Sequence changes in a minibinder against cyclic pyranopterin monophosphate synthase

The target was cyclic pyranopterin monophosphate synthase from a Clostridia bacterium.

Target sequence: MSSLTHFDETGRARMVNVGGKHDTQRVAVAEGEILMKPETIQLIKSGEIAKGDVLAVAQVAGIMAAKETNRLIPMCHPLLLEGVKMSFEIEEVNNRVIARAEISLTGKTGVEMEAMTGVSIALLTIYDMCKAVDKEMTITGIKLTKKTGGKSGTFIRGGDK

Starting binder sequence: MSPYDSPEILKQLKAIVQRQAKRQGKSPDPELITKDEAIDFIDKSKDLTDSAKELLKRVIRNA

This is the structural model for those sequences.
Amino acid sequence: MSSLTHFDETGRARMVNVGGKHDTQRVAVAEGEILMKPETIQLIKSGEIAKGDVLAVAQVAGIMAAKETNRLIPMCHPLLLEGVKMSFEIEEVNNRVIARAEISLTGKTGVEMEAMTGVSIALLTIYDMCKAVDKEMTITGIKLTKKTGGKSGTFIRGGDK
Amino acid sequence: MSPYDSPEILKQLKAIVQRQAKRQGKSPDPELITKDEAIDFIDKSKDLTDSAKELLKRVIRNA
């Protein structure tokens, strides 16, 4: 069987076409970072009333952007996301905030773009809220780190070894 | 189901509104605050950027 990827236990080929795709649980994880001055990190970390809102607002923005990706990225279809998790790590040693989005649904379409969009907008929101005190912040390293549930199996960044 | 029905978003909205209310000298019950009250606390914030205010107000209106 040449156009088919699978044989059953009897050696009979099974045709798997696009229209026969099954719903699976699909997960995508993206990460990115914003580099900033040490003083800016301390303002975020202190968690005082104004600075305590930076990451909370960024989380709202990132989650909404992931859910609204079809309005931002051409050719993405609307999806009903089942899990949307947005988290941040303040890394003082490297003067950065790392944003991570984990997106999941049960369906036929992966959610990589939703994860990437969520991270992107969360980091831009951190930029917006901190730009009055730090004009030299750099958003970098936005990338897919994990994807599961697709036909090709699990992707984990850095797993090429 | 509305994209604004996320438990995570609701949790953060309540927390943000409470912090803004506290900075404005108020202590509303997070379970009883109305949308109009929440929007007013956000709108009167001296610490949020204009774009953050517009995002948060839009999310509250559509929740």

All structures and effects of sequence changes described here were inferred from computational predictions, not measured.

The first design made the swaps Tyr4Phe/Gln12His/Arg19Gln/Arg23Phe in the starting binder. Tyr4 had rested on the target's Met64 and hydrogen-bonded to its Glu68, Gln12 had hydrogen-bonded to target Gln59, Arg19 had formed a salt bridge with target Asp53, and Arg23 had grazed target Ala50. The predicted effect was strongly negative, and the starting binder remained the parent. No reliable complex emerged. Losing the tyrosine hydroxyl and the Arg19 charge may both have mattered.

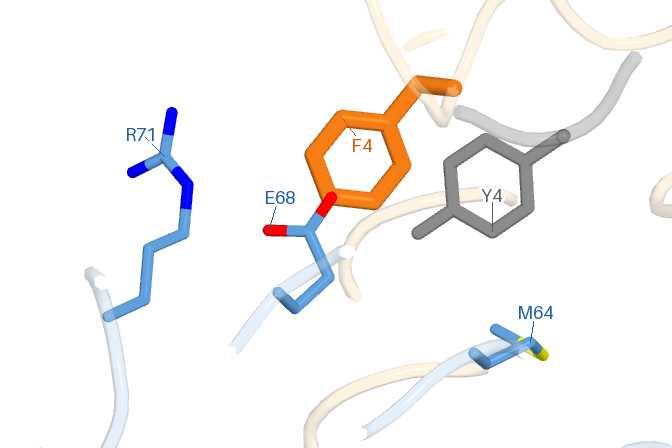
Tyr4Phe beside target Met64, Glu68 and Arg71, with the old side chain gray, the new one orange and target residues blue. Here and below, any dashes link polar atoms that lie close in one sampled model; the text counts only contacts that most of the models share.

Ser6Asp/Arg23Met changed a loop serine that brushed the target's Ile63 and Lys67, along with the first-helix arginine near its Ala50. The pair was expected to enhance affinity and became the parent. Asp6 lay against target Lys67 and formed a salt bridge with it, Met23 lightly touched target Ile49, and the binder's Arg19 settled against target Asp53. The new charge pair was the likeliest explanation, though neither swap was tested alone.

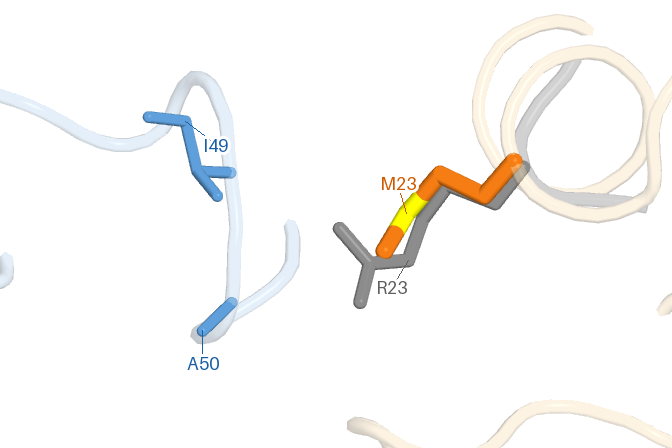
Arg23Met near target Ile49 and Ala50.

Gln12Phe/Leu56Gly altered both contacting helices. Gln12 had lain against the target's Ala56 and Gln59, hydrogen-bonding to the latter, while Leu56 had only skimmed its Val57 and Val60. A large loss of affinity was predicted, with no dependable binding pose. Phenylalanine could not supply the hydrogen bond, and glycine may have loosened the binder's third helix.

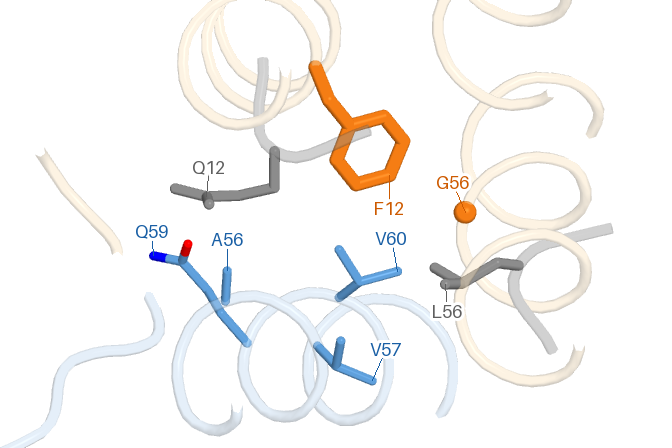
Gln12Phe/Leu56Gly with target Ala56, Val57, Gln59 and Val60.

In Thr49Arg/Arg58Lys, the loop threonine had hydrogen-bonded to the target's Asp128, and the third-helix arginine had paired with its Glu68. This design was expected to reduce affinity sharply and could not be placed with confidence. Arginine might seem a good partner for an aspartate, but it may have been too long for a site served by a short hydroxyl side chain. Lysine kept the charge at 58 with less reach.

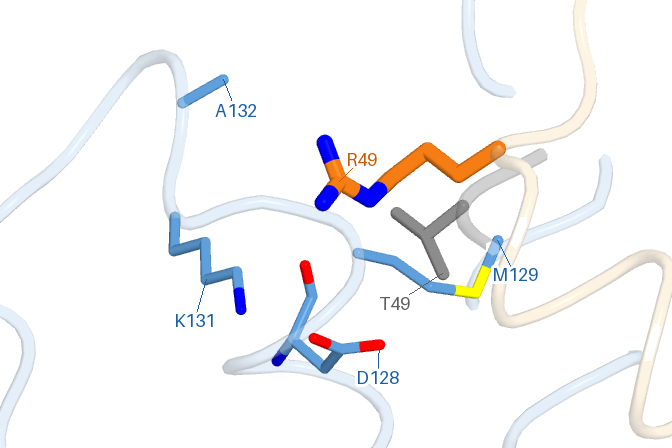
Thr49Arg among target Asp128, Met129, Lys131 and Ala132.

Tyr4Arg/Asp47Ile/Leu48Tyr/Ser51Arg replaced the tyrosine over the target's Met64 and three residues in or just after the loop leading into the third helix. Asp47 had leaned on target Ala50, Leu48 had brushed target Val57 and Met129, and Ser51 had grazed target Asp128. The predicted effect was very unfavorable, and the pose was uncertain. Larger side chains may have crowded the loop, and the aromatic cover for Met64 was gone too.

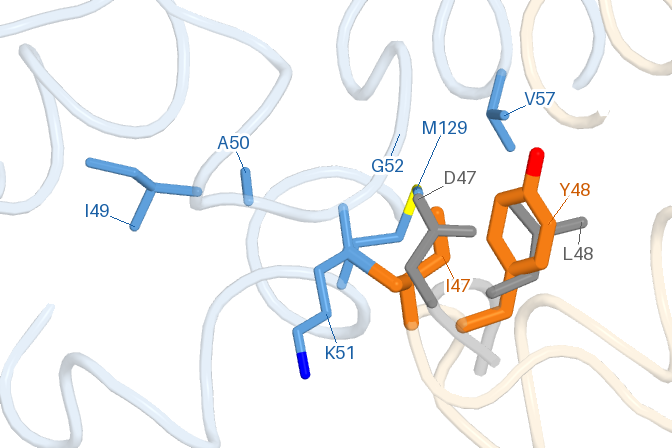
Asp47Ile/Leu48Tyr near target residues Ile49 to Gly52, Val57 and Met129.

Next came Ile9Val/Ala15Lys/Met23Arg/Ser51Gly. Ile9 had sat against the target's Ile63 and Met64, Ala15 had no lasting contact, and Met23 and Ser51 had only glanced off target Ile49 and Asp128, respectively. Predicted affinity was essentially unchanged, so the parent stayed. Val9 kept the same partners, Lys15 remained out of contact, and Arg23 and Gly51 touched the target only lightly. The binder's Asp6 gained packing on target Ile63, while its Arg19 lost packing on target Asp53. These positions appeared tolerant, unless opposing effects had cancelled.

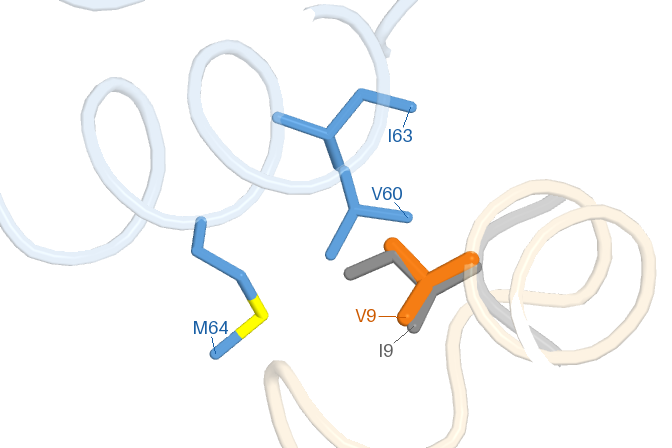
Ile9Val against target Val60, Ile63 and Met64.

Pro3Trp/Ile16Phe/Leu48Ile/Val59Met involved four nonpolar residues. Pro3 had contacted the target's Lys67, Ile16 its Ala56 and Val57, and Val59 its Met64, with Leu48 at the edge of its Val57 and Met129. Affinity was expected to fall steeply, and no convincing complex formed in the model. Three swaps added bulk at existing contacts, which could have held the binder away from the target helix.

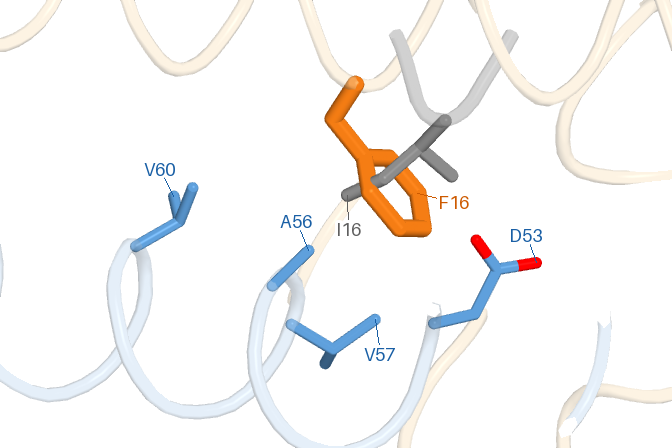
Ile16Phe facing target Asp53, Ala56, Val57 and Val60.

Ile9Met/Arg19Ser changed two first-helix residues, the isoleucine on the target's Ile63 and Met64 and the arginine lying along its Gly52 and Asp53. The predicted effect was strongly negative, leaving no trustworthy pose. Serine lacked both the length and the charge to engage Asp53 as arginine could, although flexible methionine may also have fitted less well than a branched residue at 9.

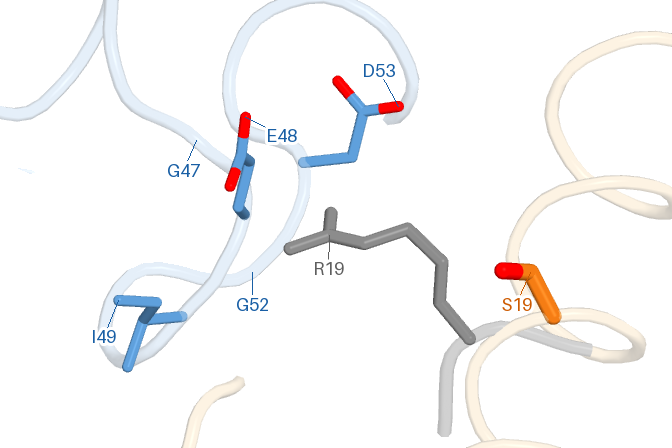
Arg19Ser laid onto the parent's pose, near target Gly47, Glu48, Ile49, Gly52 and Asp53.

With Asp6Ser/Glu8Ile/Asp47Asn/Leu48Phe, the residues replaced were the salt-bridge partner of target Lys67, a glutamate resting on target Ile63, and the loop pair near target Ala50, Val57 and Met129. A marked reduction in affinity was predicted, and the binder's placement was unresolved. Giving up the salt bridge probably contributed, but the starting binder had docked with Ser6, so the other swaps likely shared the blame.

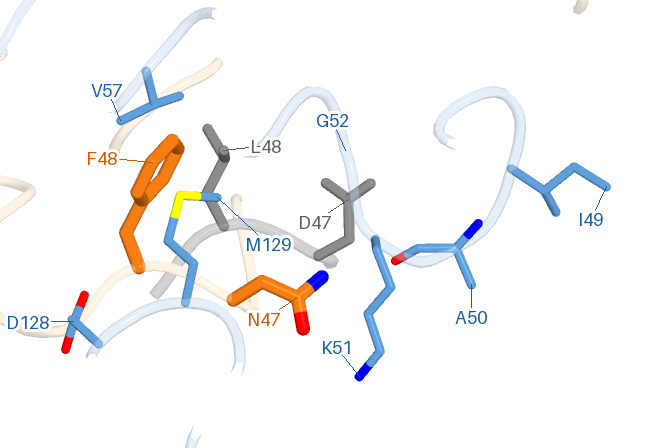
Asp47Asn/Leu48Phe laid onto the parent's pose, near target Ile49 to Gly52, Val57, Asp128 and Met129.

Glu8Met/Thr49His exchanged the glutamate beside the target's Ile63 and the threonine hydrogen-bonded to its Asp128. This pair was expected to reduce affinity greatly and gave no reliable pose. Histidine can donate a hydrogen bond, but its ring may not have fitted where the small hydroxyl did. The part played by Met8 could not be separated.

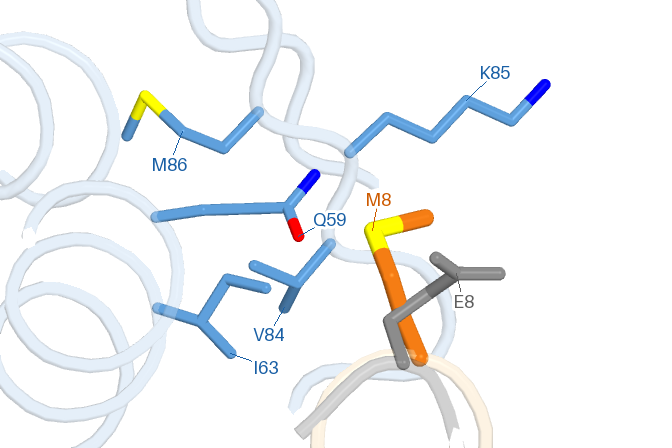
Glu8Met near target Gln59, Ile63, Val84, Lys85 and Met86.

Pro3Gly/Tyr4Phe/Glu8Arg/Ile16Tyr acted on the binder's N-terminal loop and first helix, where the old residues had contacted target Lys67, Met64 and Glu68, Ile63, and Ala56 and Val57, respectively. The predicted effect was heavily negative, with the complex poorly defined. Glycine may have made the loop too mobile, and an aromatic ring at 16 may again have been too large.

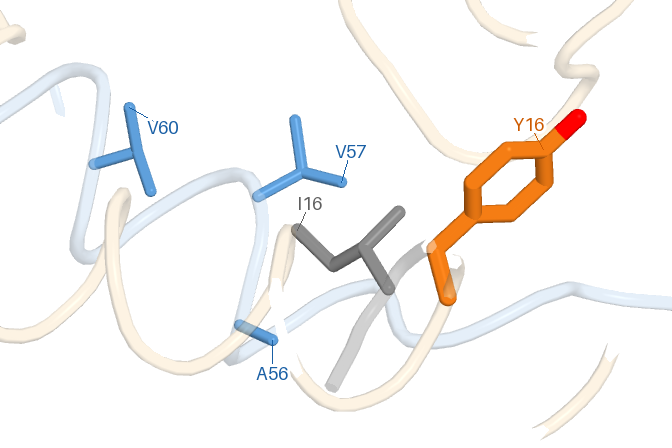
Ile16Tyr laid onto the parent's pose, facing target Ala56, Val57 and Val60.

In Gln12His/Asp47Gln/Thr49Met/Val59Thr, Gln12 and Thr49 had provided hydrogen bonds to the target's Gln59 and Asp128, while Asp47 and Val59 had rested on its Ala50 and Met64. Predicted affinity dropped far below the parent's, and no credible pose was found. Methionine could not replace the hydroxyl at 49, and threonine at 59 would have brought a polar group to a hydrophobic contact.

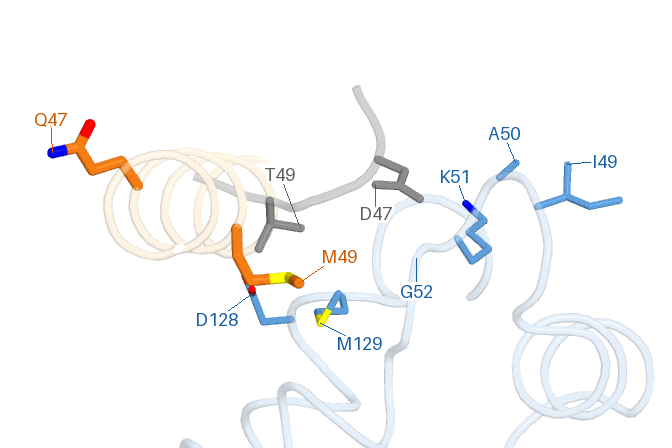
Thr49Met/Asp47Gln laid onto the parent's pose, near target Ile49 to Gly52, Asp128 and Met129.

Met1Ser/Ile9Val/Glu31Asp/Thr49Ser changed two residues with no persistent contact, Met1 and Glu31, together with the isoleucine on target Ile63 and Met64 and the threonine on target Asp128. The predicted effect was positive, and this design became the parent. Ser1 hydrogen-bonded to target Lys67, Val9 sat on target Val60 and Ile63, and Asp31 stayed out of contact. Ser49 kept the hydrogen bond to target Asp128 and lay against target Met129. The binder's Asp6, Ala52 and Leu55 also gained contacts with target Ile63, Met129 and Val60, respectively. Smaller side chains may have allowed closer seating, but Val9 had earlier appeared in a neutral design, and no single swap could be credited.

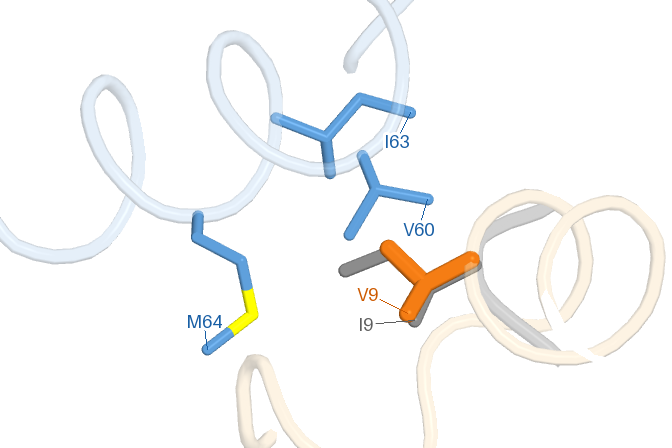
Ile9Val with target Val60, Ile63 and Met64.

Pro3Ala/Leu48Gln/Leu55Ile/Arg58His followed. Pro3 had lain on the target's Met64 and Lys67, Leu48 had skirted its Asp53, Val57 and Met129, Leu55 had covered its Val60 and Ala61, and Arg58 had paired with its Glu68. The design was expected to reduce affinity severely and had no settled pose. Histidine, short and mostly neutral, was unlikely to keep the salt bridge, and the other swaps may have disturbed the nonpolar fit.

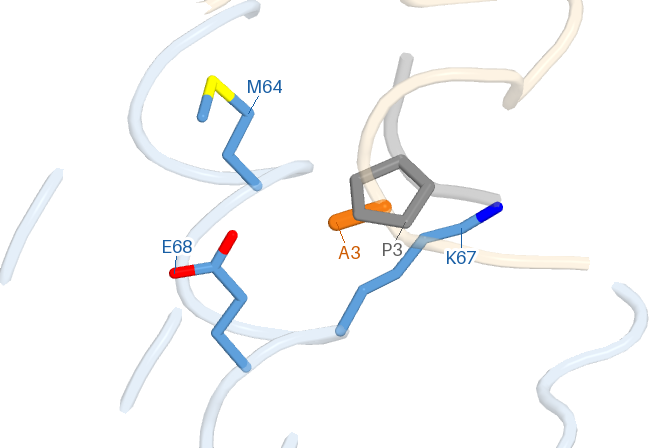
Pro3Ala beside target Met64, Lys67 and Glu68.

Ser2Ala/Ile16Val/Leu55Lys/Leu56Phe replaced a serine just touching target Lys67, the isoleucine on target Asp53, Ala56 and Val57, and the leucines on and beside target Val60. The predicted effect was strongly negative, and docking was uncertain. Placing lysine's charge against target Val60 and Ala61 was a plausible cause, and valine at 16 may have left a gap.

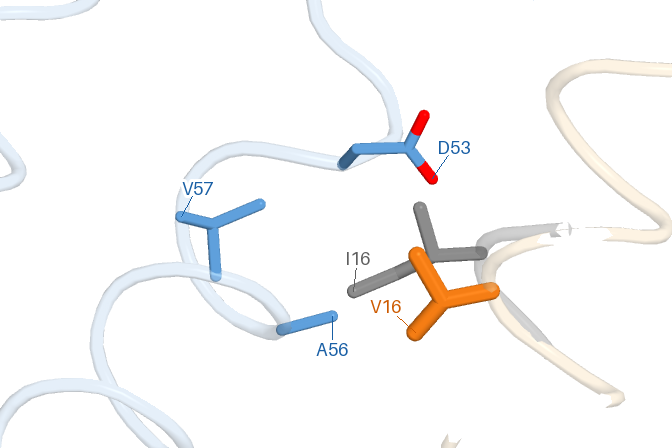
Ile16Val laid onto the parent's pose, facing target Asp53, Ala56 and Val57.

In Gln12Met/Ser49Thr/Ala52Leu/Leu55Lys, the old residues had hydrogen-bonded to target Gln59 and Asp128 and packed against target Met129, Val60 and Ala61. Much weaker binding was predicted, without a dependable pose. Threonine had been accommodated at 49 before, so suspicion fell more on the lost amide at 12, the extra bulk at 52 and the charge at 55.

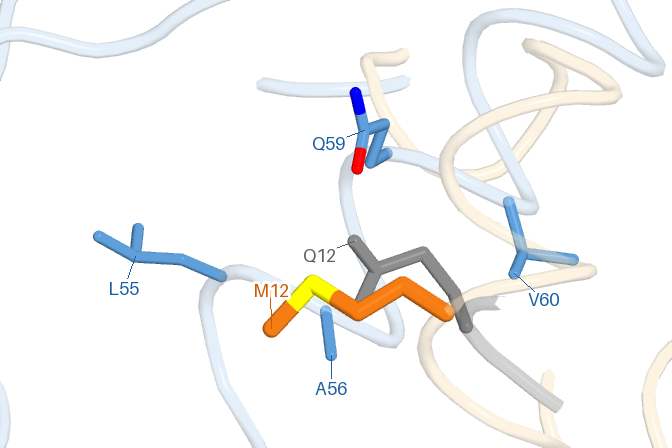
Gln12Met laid onto the parent's pose, near target Leu55, Ala56, Gln59 and Val60.

Glu8Tyr/Gln12His/Arg19Glu/Leu48Pro altered two residues contacting target Gln59, the leucine near target Val57, and Arg19. In this parent the arginine had lain along the target's Gly52, formed a salt bridge with its Asp53 and hydrogen-bonded to its Ile49 backbone. Affinity was expected to be greatly reduced, and no reliable complex was obtained. Glutamate at 19 would probably have been repelled by Asp53, though the other swaps could have added to the loss.

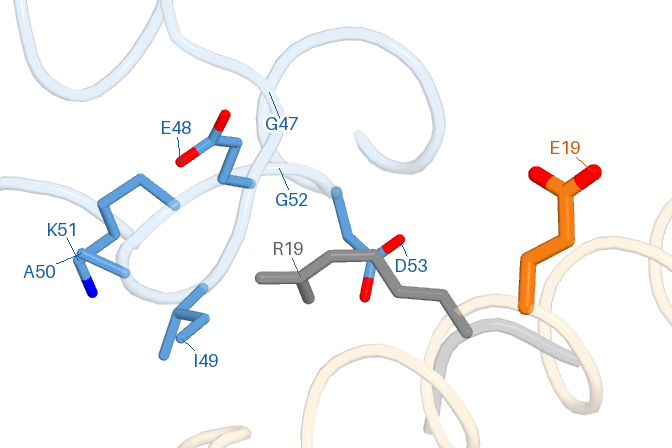
Arg19Glu laid onto the parent's pose, beside target Gly47 to Asp53.

Ala15Gly/Asp47Thr changed a first-helix alanine with no lasting contact and a loop aspartate that now sat near the like charge of target Asp53. The predicted effect was neutral, and the parent was kept. Gly15 stayed clear of the target, Thr47 brushed target Asp53 and Met129, and the binder's Arg19 lost its packing on target Gly52 and Asp53. Any relief of repulsion may have been small, or offset by that loss or by glycine's cost to the helix.

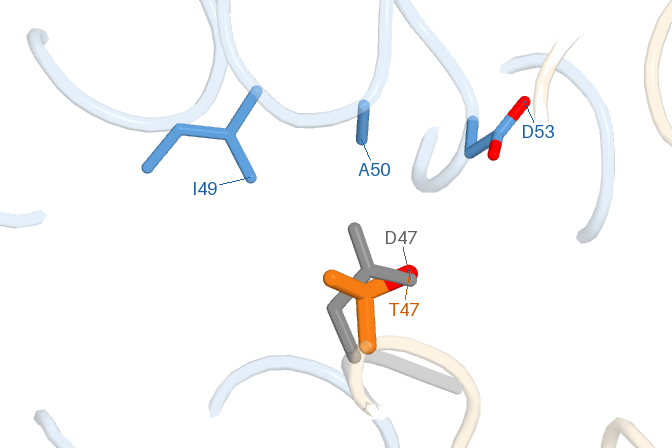
Asp47Thr near target Ile49, Ala50 and Asp53.

Tyr4Thr/Arg19Met replaced the ring resting on target Met64 and the arginine engaging target Ile49, Gly52 and Asp53. A large negative effect was predicted, and the binder could not be confidently placed. Methionine offered length without charge or hydrogen-bond donors, and threonine would have covered much less of Met64, so either could have been responsible.

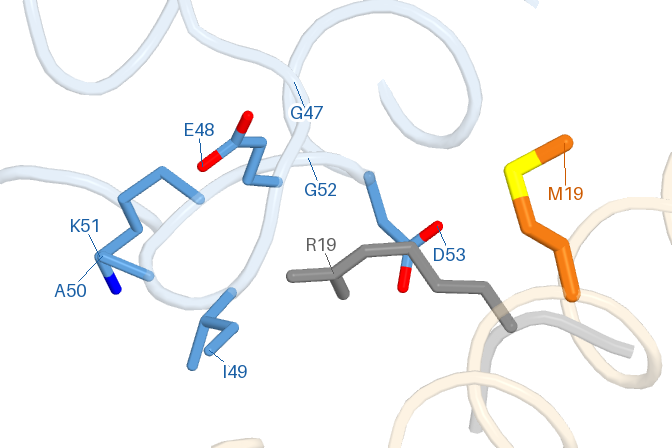
Arg19Met laid onto the parent's pose, beside target Gly47 to Asp53.

The best design overall carried Met1Ser/Ser6Asp/Ile9Val/Arg23Met/Glu31Asp/Thr49Ser. It had a confidently modelled interface and was expected to bind much more strongly than the starting binder.

Its sequence was: SSPYDDPEVLKQLKAIVQRQAKMQGKSPDPDLITKDEAIDFIDKSKDLSDSAKELLKRVIRNA

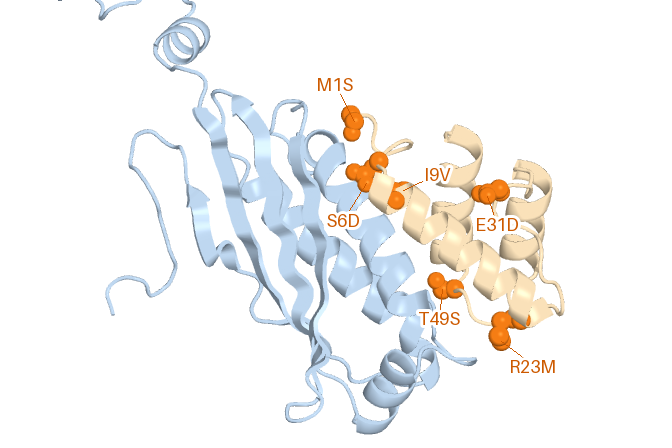
The whole final complex, with the target pale blue, the binder pale orange and side chains that differ from the start as orange spheres.

The predictions favored a close-fitting nonpolar surface over the target helix running from Ala56 to Met64. On the binder this meant compact aliphatic residues, Val9, Ile16, Leu55 and Val59, with Pro3 and Tyr4 over target Met64 and the small Ala52 against target Met129.

Around that surface, they favored matched polar partners: Arg19 and Gln20 for target Asp53, Gln12 for target Gln59, Asp6 and Ser1 for target Lys67, Arg58 for target Glu68, and a short hydroxyl side chain at 49 for target Asp128. Binder positions 15, 23, 31 and 51 looked more forgiving, and 47 accepted threonine.

The predictions argued against aromatic bulk at 16, large residues at 49, charge at 55 and replacing Gln12, Arg19 or Arg58. Every design that changed Pro3, Tyr4, Glu8 or Leu48 also fared poorly. Because swaps always came in groups, these preferences were inferences from recurring patterns, and the gains came with modest changes that preserved the main polar pairings and added new ones at target Lys67.